# Designing an antibody against an HxlR-type protein

A methionine sits beside a proline on a loop of the target, an HTH hxlR-type domain-containing protein from Eubacteriales. Both chains of the starting antibody Fv meet this loop, and the heavy chain also reaches the neighboring strands and helices. All structures and outcomes here are computed, not measured.

Target: MEQTELEEFIESIRSSDISGECSVKRALDVVGGKWKLNILTLIVQLDTVRFNEMKRRLYGITNTMLTNSLKELEADKLIKRTQYNEMPLRVEYSLTEKGKSILPVLLELSKWWKQYTTDI

Starting design: VH: QVQLVQSGAEVKKPGASVKVSCKASGYIFTDYDINWVRQAPRQGLEWMGMINADTGEARYAQKFKDRVTMTRDTSTSTVYMELSSLRSEDTAVYYCARFPVAPEVIPEDYWGQGTLVTVSS VL: DIVMTQTPLSLSVTPGQPASISCRSSESLKYTDGHTHLYWYLHKPGQPPQLLIYLVSNRYSGVPDRFSGSGSGTDFTLKISRVEAEDVGVYYCMQMLQIPPTFGGGTKVEIK

Co-folded model of the target and the binder:
Amino acid sequence: MEQTELEEFIESIRSSDISGECSVKRALDVVGGKWKLNILTLIVQLDTVRFNEMKRRLYGITNTMLTNSLKELEADKLIKRTQYNEMPLRVEYSLTEKGKSILPVLLELSKWWKQYTTDI
Amino acid sequence: QVQLVQSGAEVKKPGASVKVSCKASGYIFTDYDINWVRQAPRQGLEWMGMINADTGEARYAQKFKDRVTMTRDTSTSTVYMELSSLRSEDTAVYYCARFPVAPEVIPEDYWGQGTLVTVSS
Amino acid sequence: DIVMTQTPLSLSVTPGQPASISCRSSESLKYTDGHTHLYWYLHKPGQPPQLLIYLVSNRYSGVPDRFSGSGSGTDFTLKISRVEAEDVGVYYCMQMLQIPPTFGGGTKVEIK
């Protein structure tokens, strides 16, 4: 079964238009960049998290970098921003179901990289 | 380019109701509460209430609790404020606003252009 | 409800001179997060209110450095080091510590 899927994927690559849309490329655009994976894994660790907690744990991130990364992740529907009817105003970030569904993919990337580094 | 665009001025008689709209653009509508603030002539600013755009849950100032209803339509990114049983002292400019969330986020403050509601016999 | 009291009710200022506005709350505005939830707004004629200062002393984006806020607990001050023609309007302090958020009565600043 995995062998057949891999063969079909390879055939898809061989027959695809170079300028066309590629699902793997689109996925990498969504999670790529300097901070997005770090943000996603932090939310996995903490379940829900506030902006200042992320800022404190993601050493070297600026307010602008964090804000833009969160906006992009939210636009891609990987995270949800929740504002509560309270004062002082409170905001928390959590993973959506789509955001959670990327975790098995990240696991496979991790397995692949670990195989590479253990060969050294 | 966050914008909050409100419906136009209204003239009403005492006892009537008014429904003011506030259309949001330039951001994810369900992410932010919308607050309503009014200013009567020669008076200060007065908070009326707030609505969670995601859930539709609203909180009202006690003064308006029995006369105000806030609703939203996520398909049009629009919030509504309805004030019933109007009196002459309800003559005011009504604003919708997105208040800053600080220090948890970079603070952002946006206000609609205001809607004049005149209540006269 | 937290009552916000502003003084003076109005100021008439020669251009280039300083102005100072006082705001007093009926309760401390300090929250358990270590922050004091006091804000300053300017309401110019024909425009919606605009944020000047958040959390007592932080200037909002685009606000000139001639504006400064200070204070603690229940006593707060907004200072304008050199008033300019564009600063004319009504200034409000506001608390967002608890619902309902409440505004001060306003201070009208005019040019002589």
């Amino acid at each position: 079964m995995e062998q057949t899927e891999l063969e079909e994927f390879i055939e898809s690559i061989r027959s695809s238009d170079i300028s066309g849309e590629c699902s793997v490329k689109r996925a990498l655009d969504v999670v790529g960049g300097k901070w997005k994976l770090n943000i996603l894994t932090l939310i996995v660790q903490l379940d829900t998290v506030r902006f200042n907690e992320m800022k404190r744990r993601l050493y070297g991130i600026t307010n602008t970098m964090l804000t833009n990364s969160l906006k992009e992740l939210e636009a891609d529907k990987l995270i949800k921003r929740t504002q509560y009817n309270e004062m002082p105003l409170r905001v928390e970030y959590s993973l959506t179901e789509k955001g959670k569904s990327i975790l098995p993919v990240l696991l496979e990337l991790s397995k692949w990289w670990k195989q590479y580094t253990t060969d050294i | 380019q966050v914008q909050l665009v409100q419906s136009g001025a209204e003239v009403k008689k005492p006892g009537a109701s008014v429904k003011v709209s506030c259309k949001a653009s330039g951001y994810i509508f369900t992410d932010y509460d919308i607050n309503w603030v009014r200013q009567a002539p020669r008076q200060g600013l007065e908070w009326m209430g707030m609505i969670n755009a995601d859930t539709g849950e609203a909180r009202y100032a006690q003064k308006f609790k029995d006369r105000v209803t806030m609703t939203r339509d996520t398909s049009t990114s629009t919030v509504y404020m309805e004030l019933s049983s109007l009196r002459s002292e309800d003559t005011a400019v009504y604003y919708c606003a997105r208040f800053p969330v600080a220090p948890e986020v970079i603070p952002e403050d946006y206000w609609g252009q205001g809607t004049l509601v005149t209540v006269s016999s | 409800d937290i009552v916000m009291t502003q003084t003076p009710l109005s100021l008439s200022v020669t251009p280039g001179q300083p102005a100072s506005i006082s705001c007093r709350s009926s309760e401390s505005l300090k929250y358990t997060d270590g922050h004091t939830h006091l804000y300053w707004y300017l309401h110019k004629p024909g425009q919606p209110p605009q944020l000047l200062i958040y959390l007592v002393s932080n200037r909002y984006s685009g606000v000139p450095d001639r504006f400064s806020g200070s204070g603690s607990g229940t006593d707060f001050t907004l200072k304008i080091s050199r008033v300019e023609a564009e600063d004319v309007g009504v200034y409000y302090c506001m608390q967002m510590l608890q619902i309902p958020p409440t505004f001060g009565g306003g201070t009208k600043v005019e040019i002589k």

Numbering is sequential along each chain and follows no antibody scheme. Each design modifies the best so far, called the incumbent.

## Design 1

Does heavy-chain D33H improve complementarity with the target?

Prediction: No, binding is about unchanged. In CDR-H1, aspartate rests against target Q83 and makes a backbone hydrogen bond to it. Histidine loses that bond but bonds to target N85 and the Y84 backbone. The trade appears even, and D33 stays.

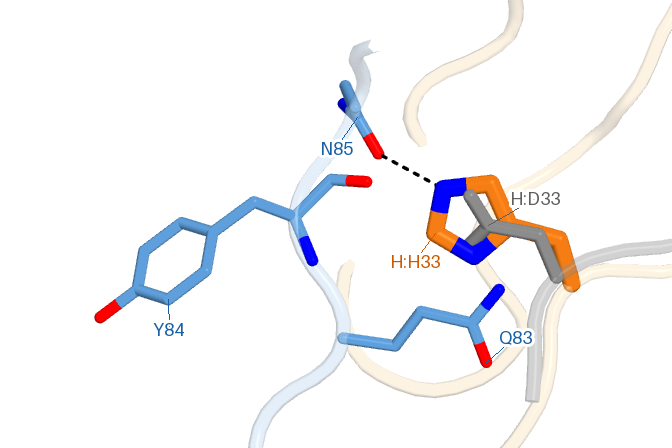
Heavy-chain D33H, with the old side chain gray, the new one orange and target Q83, Y84 and N85 blue. The close-ups each come from a single predicted structure, whose polar contacts are dashed; some don't hold up in repeat predictions, and the text doesn't count them.

## Design 2

How would light-chain P101Y change engagement with the target?

Prediction: It weakens engagement greatly. This CDR-L3 proline lies against target M87, the loop methionine. With tyrosine, the complex cannot be modelled reliably, so crowding by the larger ring is only a possible cause. Proline stays.

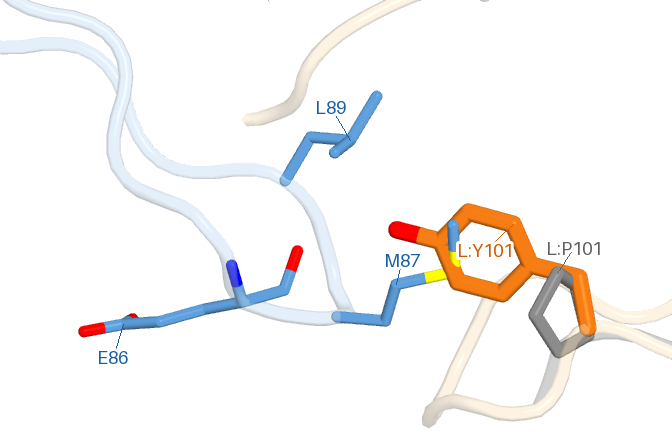
Light-chain P101Y laid onto the incumbent's pose, with target E86, M87 and L89.

## Design 3

What's the binding verdict on heavy-chain E104L?

Prediction: Unfavorable, with much weaker binding. The CDR-H3 glutamate lies along target R50 and forms a salt bridge with it. The variant has no dependable placement, but leucine's inability to pair with a charge is a plausible cause. Glutamate stays.

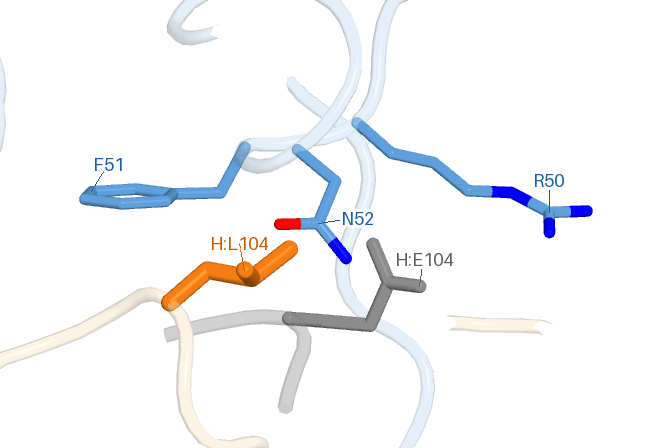
Heavy-chain E104L with target R50, F51 and N52.

## Design 4

Would heavy-chain D31R + light-chain Y31R be a gain or a loss for binding?

Prediction: A large loss. Heavy-chain D31 contacts target R81 and sits near the like-charged E74, while light-chain Y31 rests on target P88. No trustworthy arrangement emerges with the two arginines, and neither can be blamed individually. Both are dropped.

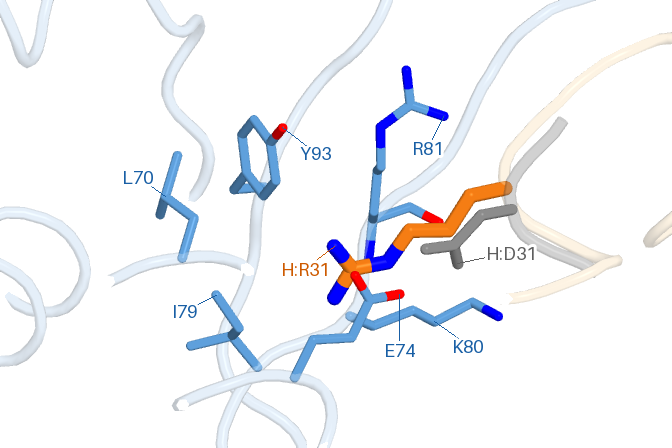
Heavy-chain D31R laid onto the incumbent's pose, with target residues including E74, K80 and R81.

## Design 5

Does heavy-chain E104Y give the target a stronger partner than the incumbent?

Prediction: No, a weaker one. Tyrosine still leans on target R50 but forms no salt bridge, and heavy-chain D33 loses its backbone bond to target Q83. Together with the leucine result, this suggests that bulk cannot replace the charge. E104 remains.

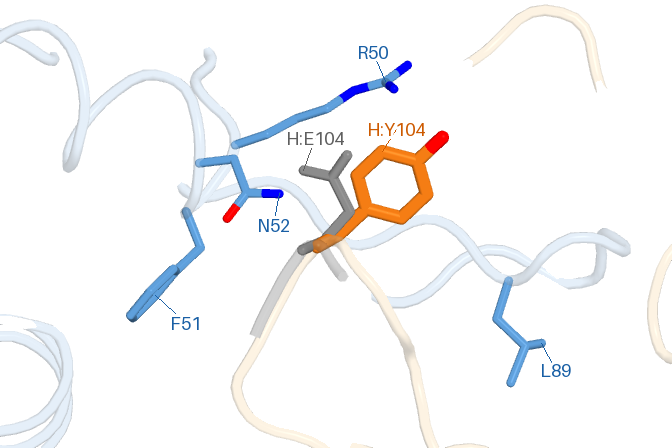
Heavy-chain E104Y with target R50, F51, N52 and L89.

## Design 6

Does the heavy-chain Y32F variant hold on to the target more tightly?

Prediction: Seemingly not; its grip stays similar. Either ring at this CDR-H1 position packs against target R81, so the hydroxyl appears to add little. The incumbent keeps tyrosine.

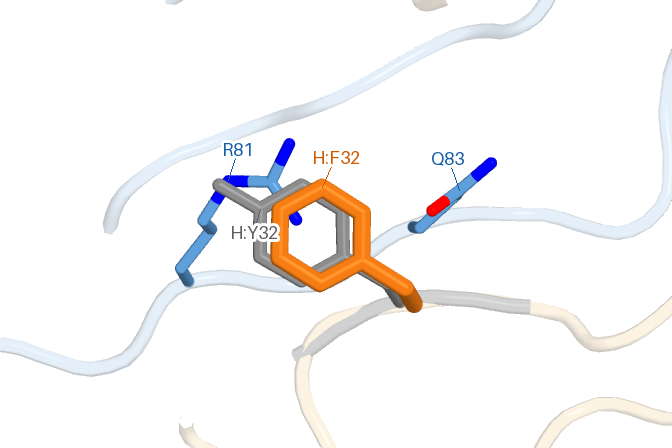
Heavy-chain Y32F with target R81 and Q83.

## Design 7

Does heavy-chain N52L improve complementarity at the interface?

Prediction: No, binding worsens sharply. This CDR-H2 asparagine hydrogen-bonds to the backbone of target Q83, which a leucine side chain cannot do. That may explain the loss, although the variant's placement is uncertain. Asparagine stays.

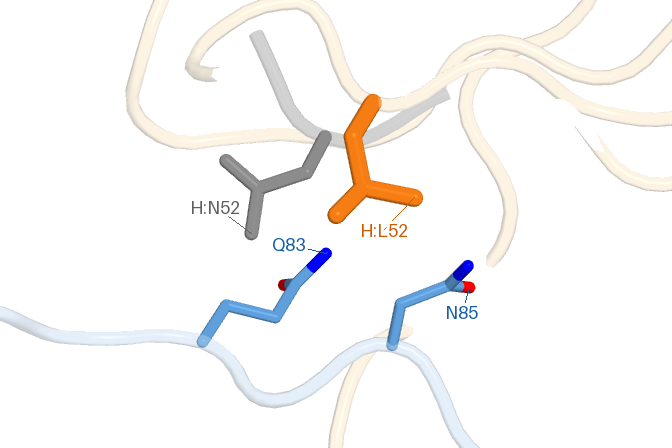
Heavy-chain N52L with target Q83 and N85.

## Design 8

How would heavy-chain D33L change engagement with the target?

Prediction: It strengthens engagement. Leucine keeps the packing and backbone bond at target Q83 and also reaches N85. Heavy-chain N52 gains a hydrogen bond to target N85, while heavy-chain M50 and F99 give up packing against target M87.

Histidine also reaches N85 but sacrifices the backbone bond, so having both may be what counts. This design becomes the incumbent.

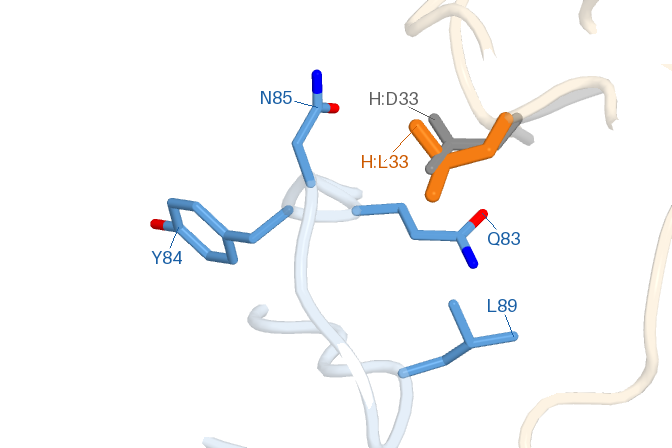
Heavy-chain D33L with target Q83, Y84, N85 and L89.

## Design 9

What's the binding verdict on heavy-chain Y32F + light-chain Y31K?

Prediction: Unfavorable, with weaker binding. Phenylalanine still meets target R81, lysine still meets target P88, and heavy-chain E57 adds a hydrogen bond to target N85. These contacts do not explain the decline. The pair is dropped.

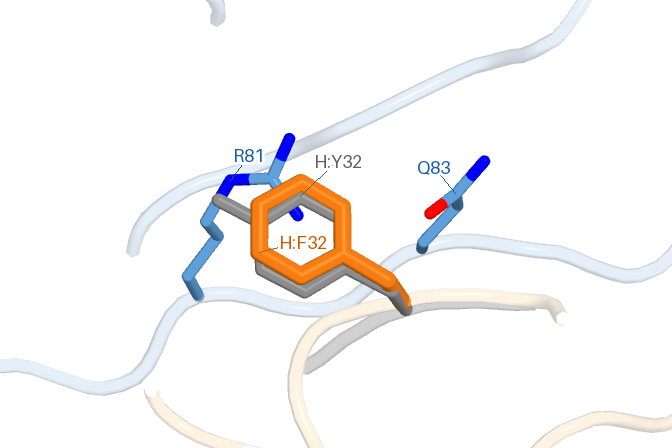
Heavy-chain Y32F with target R81 and Q83.

## Design 10

Would heavy-chain V105G be a gain or a loss for binding?

Prediction: A gain. Valine in CDR-H3 presses against target F51, which glycine only grazes. Neighboring heavy-chain E104 now bonds to the target F51 backbone and packs against target N52, although heavy-chain P103 loses a backbone bond to that asparagine and heavy-chain I106 leaves target N63.

Glycine's small size and flexibility may let the loop settle more favorably. The change is carried forward.

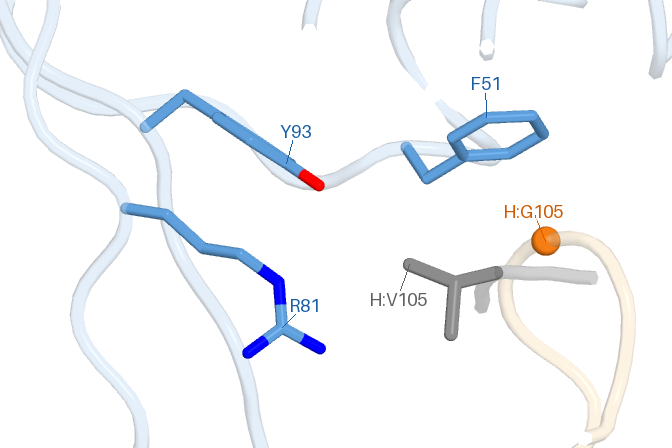
Heavy-chain V105G with target F51, R81 and Y93.

## Design 11

Does light-chain Y31K give the target a stronger partner?

Prediction: No, an equivalent one. Like tyrosine, lysine at this CDR-L1 position rests on target P88, presumably through its hydrocarbon stem. Each change in design 9 is thus about neutral alone, so that loss may reflect their combination or the differing backgrounds. Tyrosine stays.

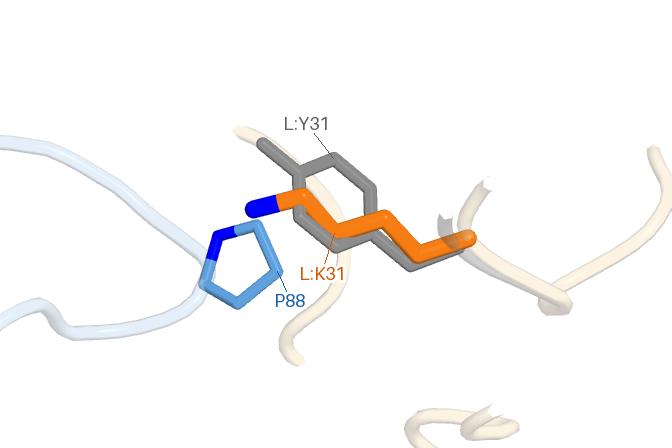
Light-chain Y31K with target P88.

## Design 12

Does the heavy-chain L33P variant hold on more tightly?

Prediction: Seemingly not; its grip loosens. Proline still touches target Q83 but loses the backbone bond, consistent with its lack of an amide hydrogen. It also loses leucine's contact with target N85, and heavy-chain N52 stops bonding there. This supports the inference from design 8, and leucine stays.

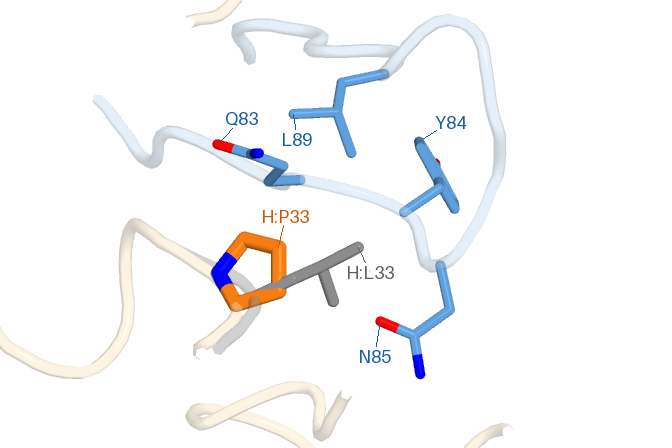
Heavy-chain L33P with target Q83, Y84, N85 and L89.

## Design 13

Does heavy-chain Y32Q + light-chain Y31M improve complementarity?

Prediction: No, binding worsens. Methionine preserves the contact with target P88, but glutamine only brushes target R81 and Q83. Losing the ring against R81 is a plausible cause, though the glutamine is not tested alone. Neither change is kept.

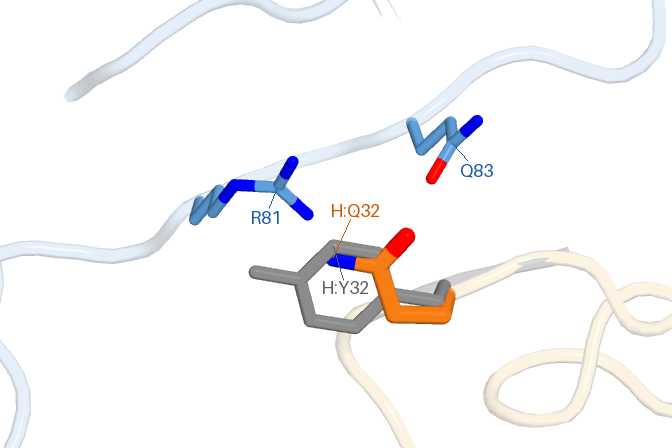
Heavy-chain Y32Q with target R81 and Q83.

## Design 14

How would heavy-chain F99V + light-chain L97F change engagement?

Prediction: It weakens engagement greatly. In CDR-H3, valine packs against target L89, which F99 only skims. In CDR-L3, phenylalanine largely loses leucine's contact with target P88. The bonds from heavy-chain L33 to target Q83 and heavy-chain E104 to target F51 also disappear. The disturbance looks widespread and cannot be assigned to either change. Both are dropped.

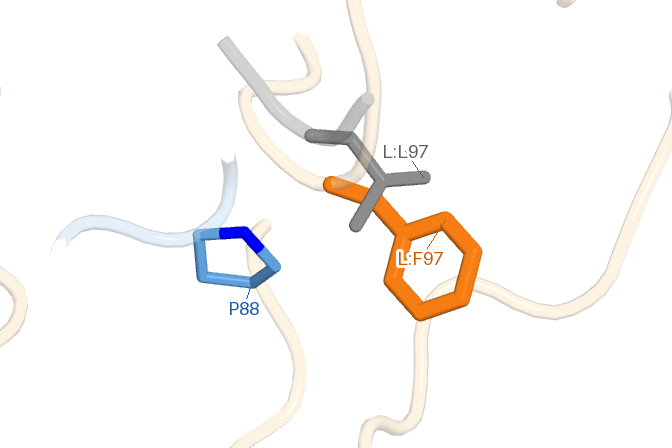
Light-chain L97F with target P88.

## Design 15

What's the binding verdict on heavy-chain A58P?

Prediction: Indifferent, with no real change. Alanine and proline alike scarcely reach target N85, suggesting that this CDR-H2 position is peripheral. The incumbent stands.

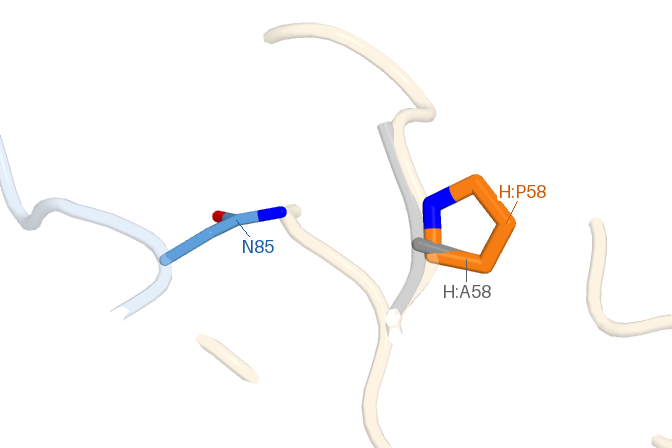
Heavy-chain A58P with target N85.

## Design 16

Would heavy-chain D31S + heavy-chain P103D be a gain or a loss for binding?

Prediction: A gain. Serine removes the like charge beside target E74 and hydrogen-bonds to it, while keeping the contacts with target R81. Where proline hardly meets target N52, aspartate bonds to its side chain and backbone and forms a salt bridge with target R50. Heavy-chain E104 gives up target R50 and the F51 backbone bond for a salt bridge with R81 and a hydrogen bond to Y93.

Better charge matching probably helps, but the credit cannot be divided. Both changes are kept.

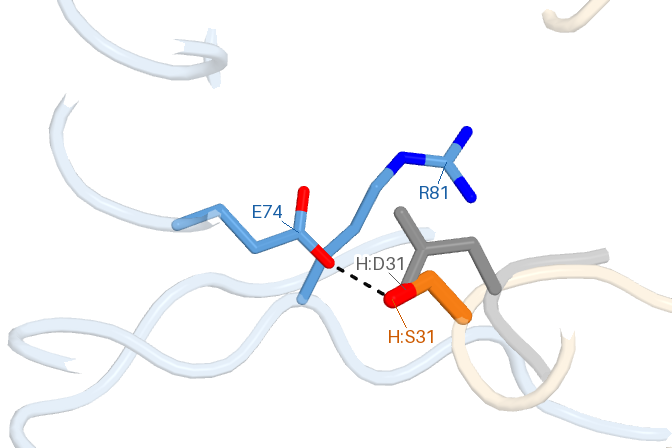
Heavy-chain D31S with target E74 and R81.

## The final design

Design 16 is the best overall. It carries heavy-chain D31S + D33L + P103D + V105G with an unchanged light chain, and is predicted to bind far better than the start, through a confidently modelled interface.

Final design: VH: QVQLVQSGAEVKKPGASVKVSCKASGYIFTSYLINWVRQAPRQGLEWMGMINADTGEARYAQKFKDRVTMTRDTSTSTVYMELSSLRSEDTAVYYCARFPVADEGIPEDYWGQGTLVTVSS VL: DIVMTQTPLSLSVTPGQPASISCRSSESLKYTDGHTHLYWYLHKPGQPPQLLIYLVSNRYSGVPDRFSGSGSGTDFTLKISRVEAEDVGVYYCMQMLQIPPTFGGGTKVEIK

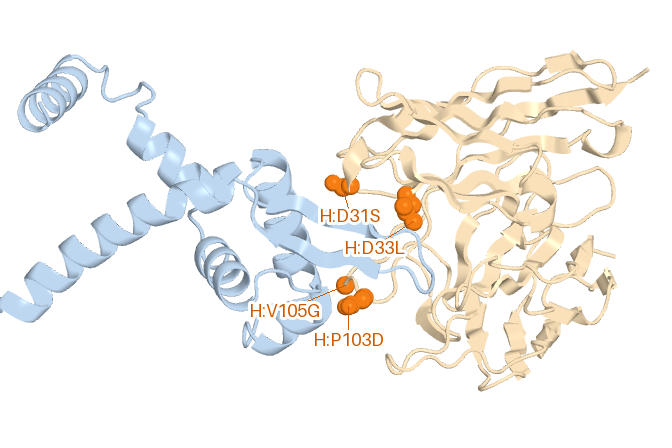
The final complex, with the target pale blue, the binder pale orange and side chains that differ from the start as orange spheres.

## What this target wants from a binder

Along target K80 to N85, the predictions favor backbone hydrogen bonds supported by packing. On the heavy chain, that means an aromatic ring at 32, leucine at 33 and asparagine at 52.

They also favor acids facing the target's basic residues: heavy-chain D103 and E104 pair with target R50 and R81, with glycine nearby at heavy-chain 105. A small neutral hydrogen-bond donor, heavy-chain S31, faces target E74 and is favored jointly with D103. Heavy-chain D54 and E108 pair with target K80 and K71, although neither is varied.

Around target M87 and P88, the favored design offers a largely nonpolar light-chain surface of Y31, H37, M96, L97, I99 and P101, with lysine alone tolerated at 31.

The predictions disfavor leucine or tyrosine at heavy-chain 104, leucine at heavy-chain 52, proline at heavy-chain 33 and tyrosine at light-chain 101. They also disfavor, as pairs, arginines at position 31 of both chains, heavy-chain F99V + light-chain L97F, and replacing the heavy-chain 32 and light-chain 31 tyrosines together.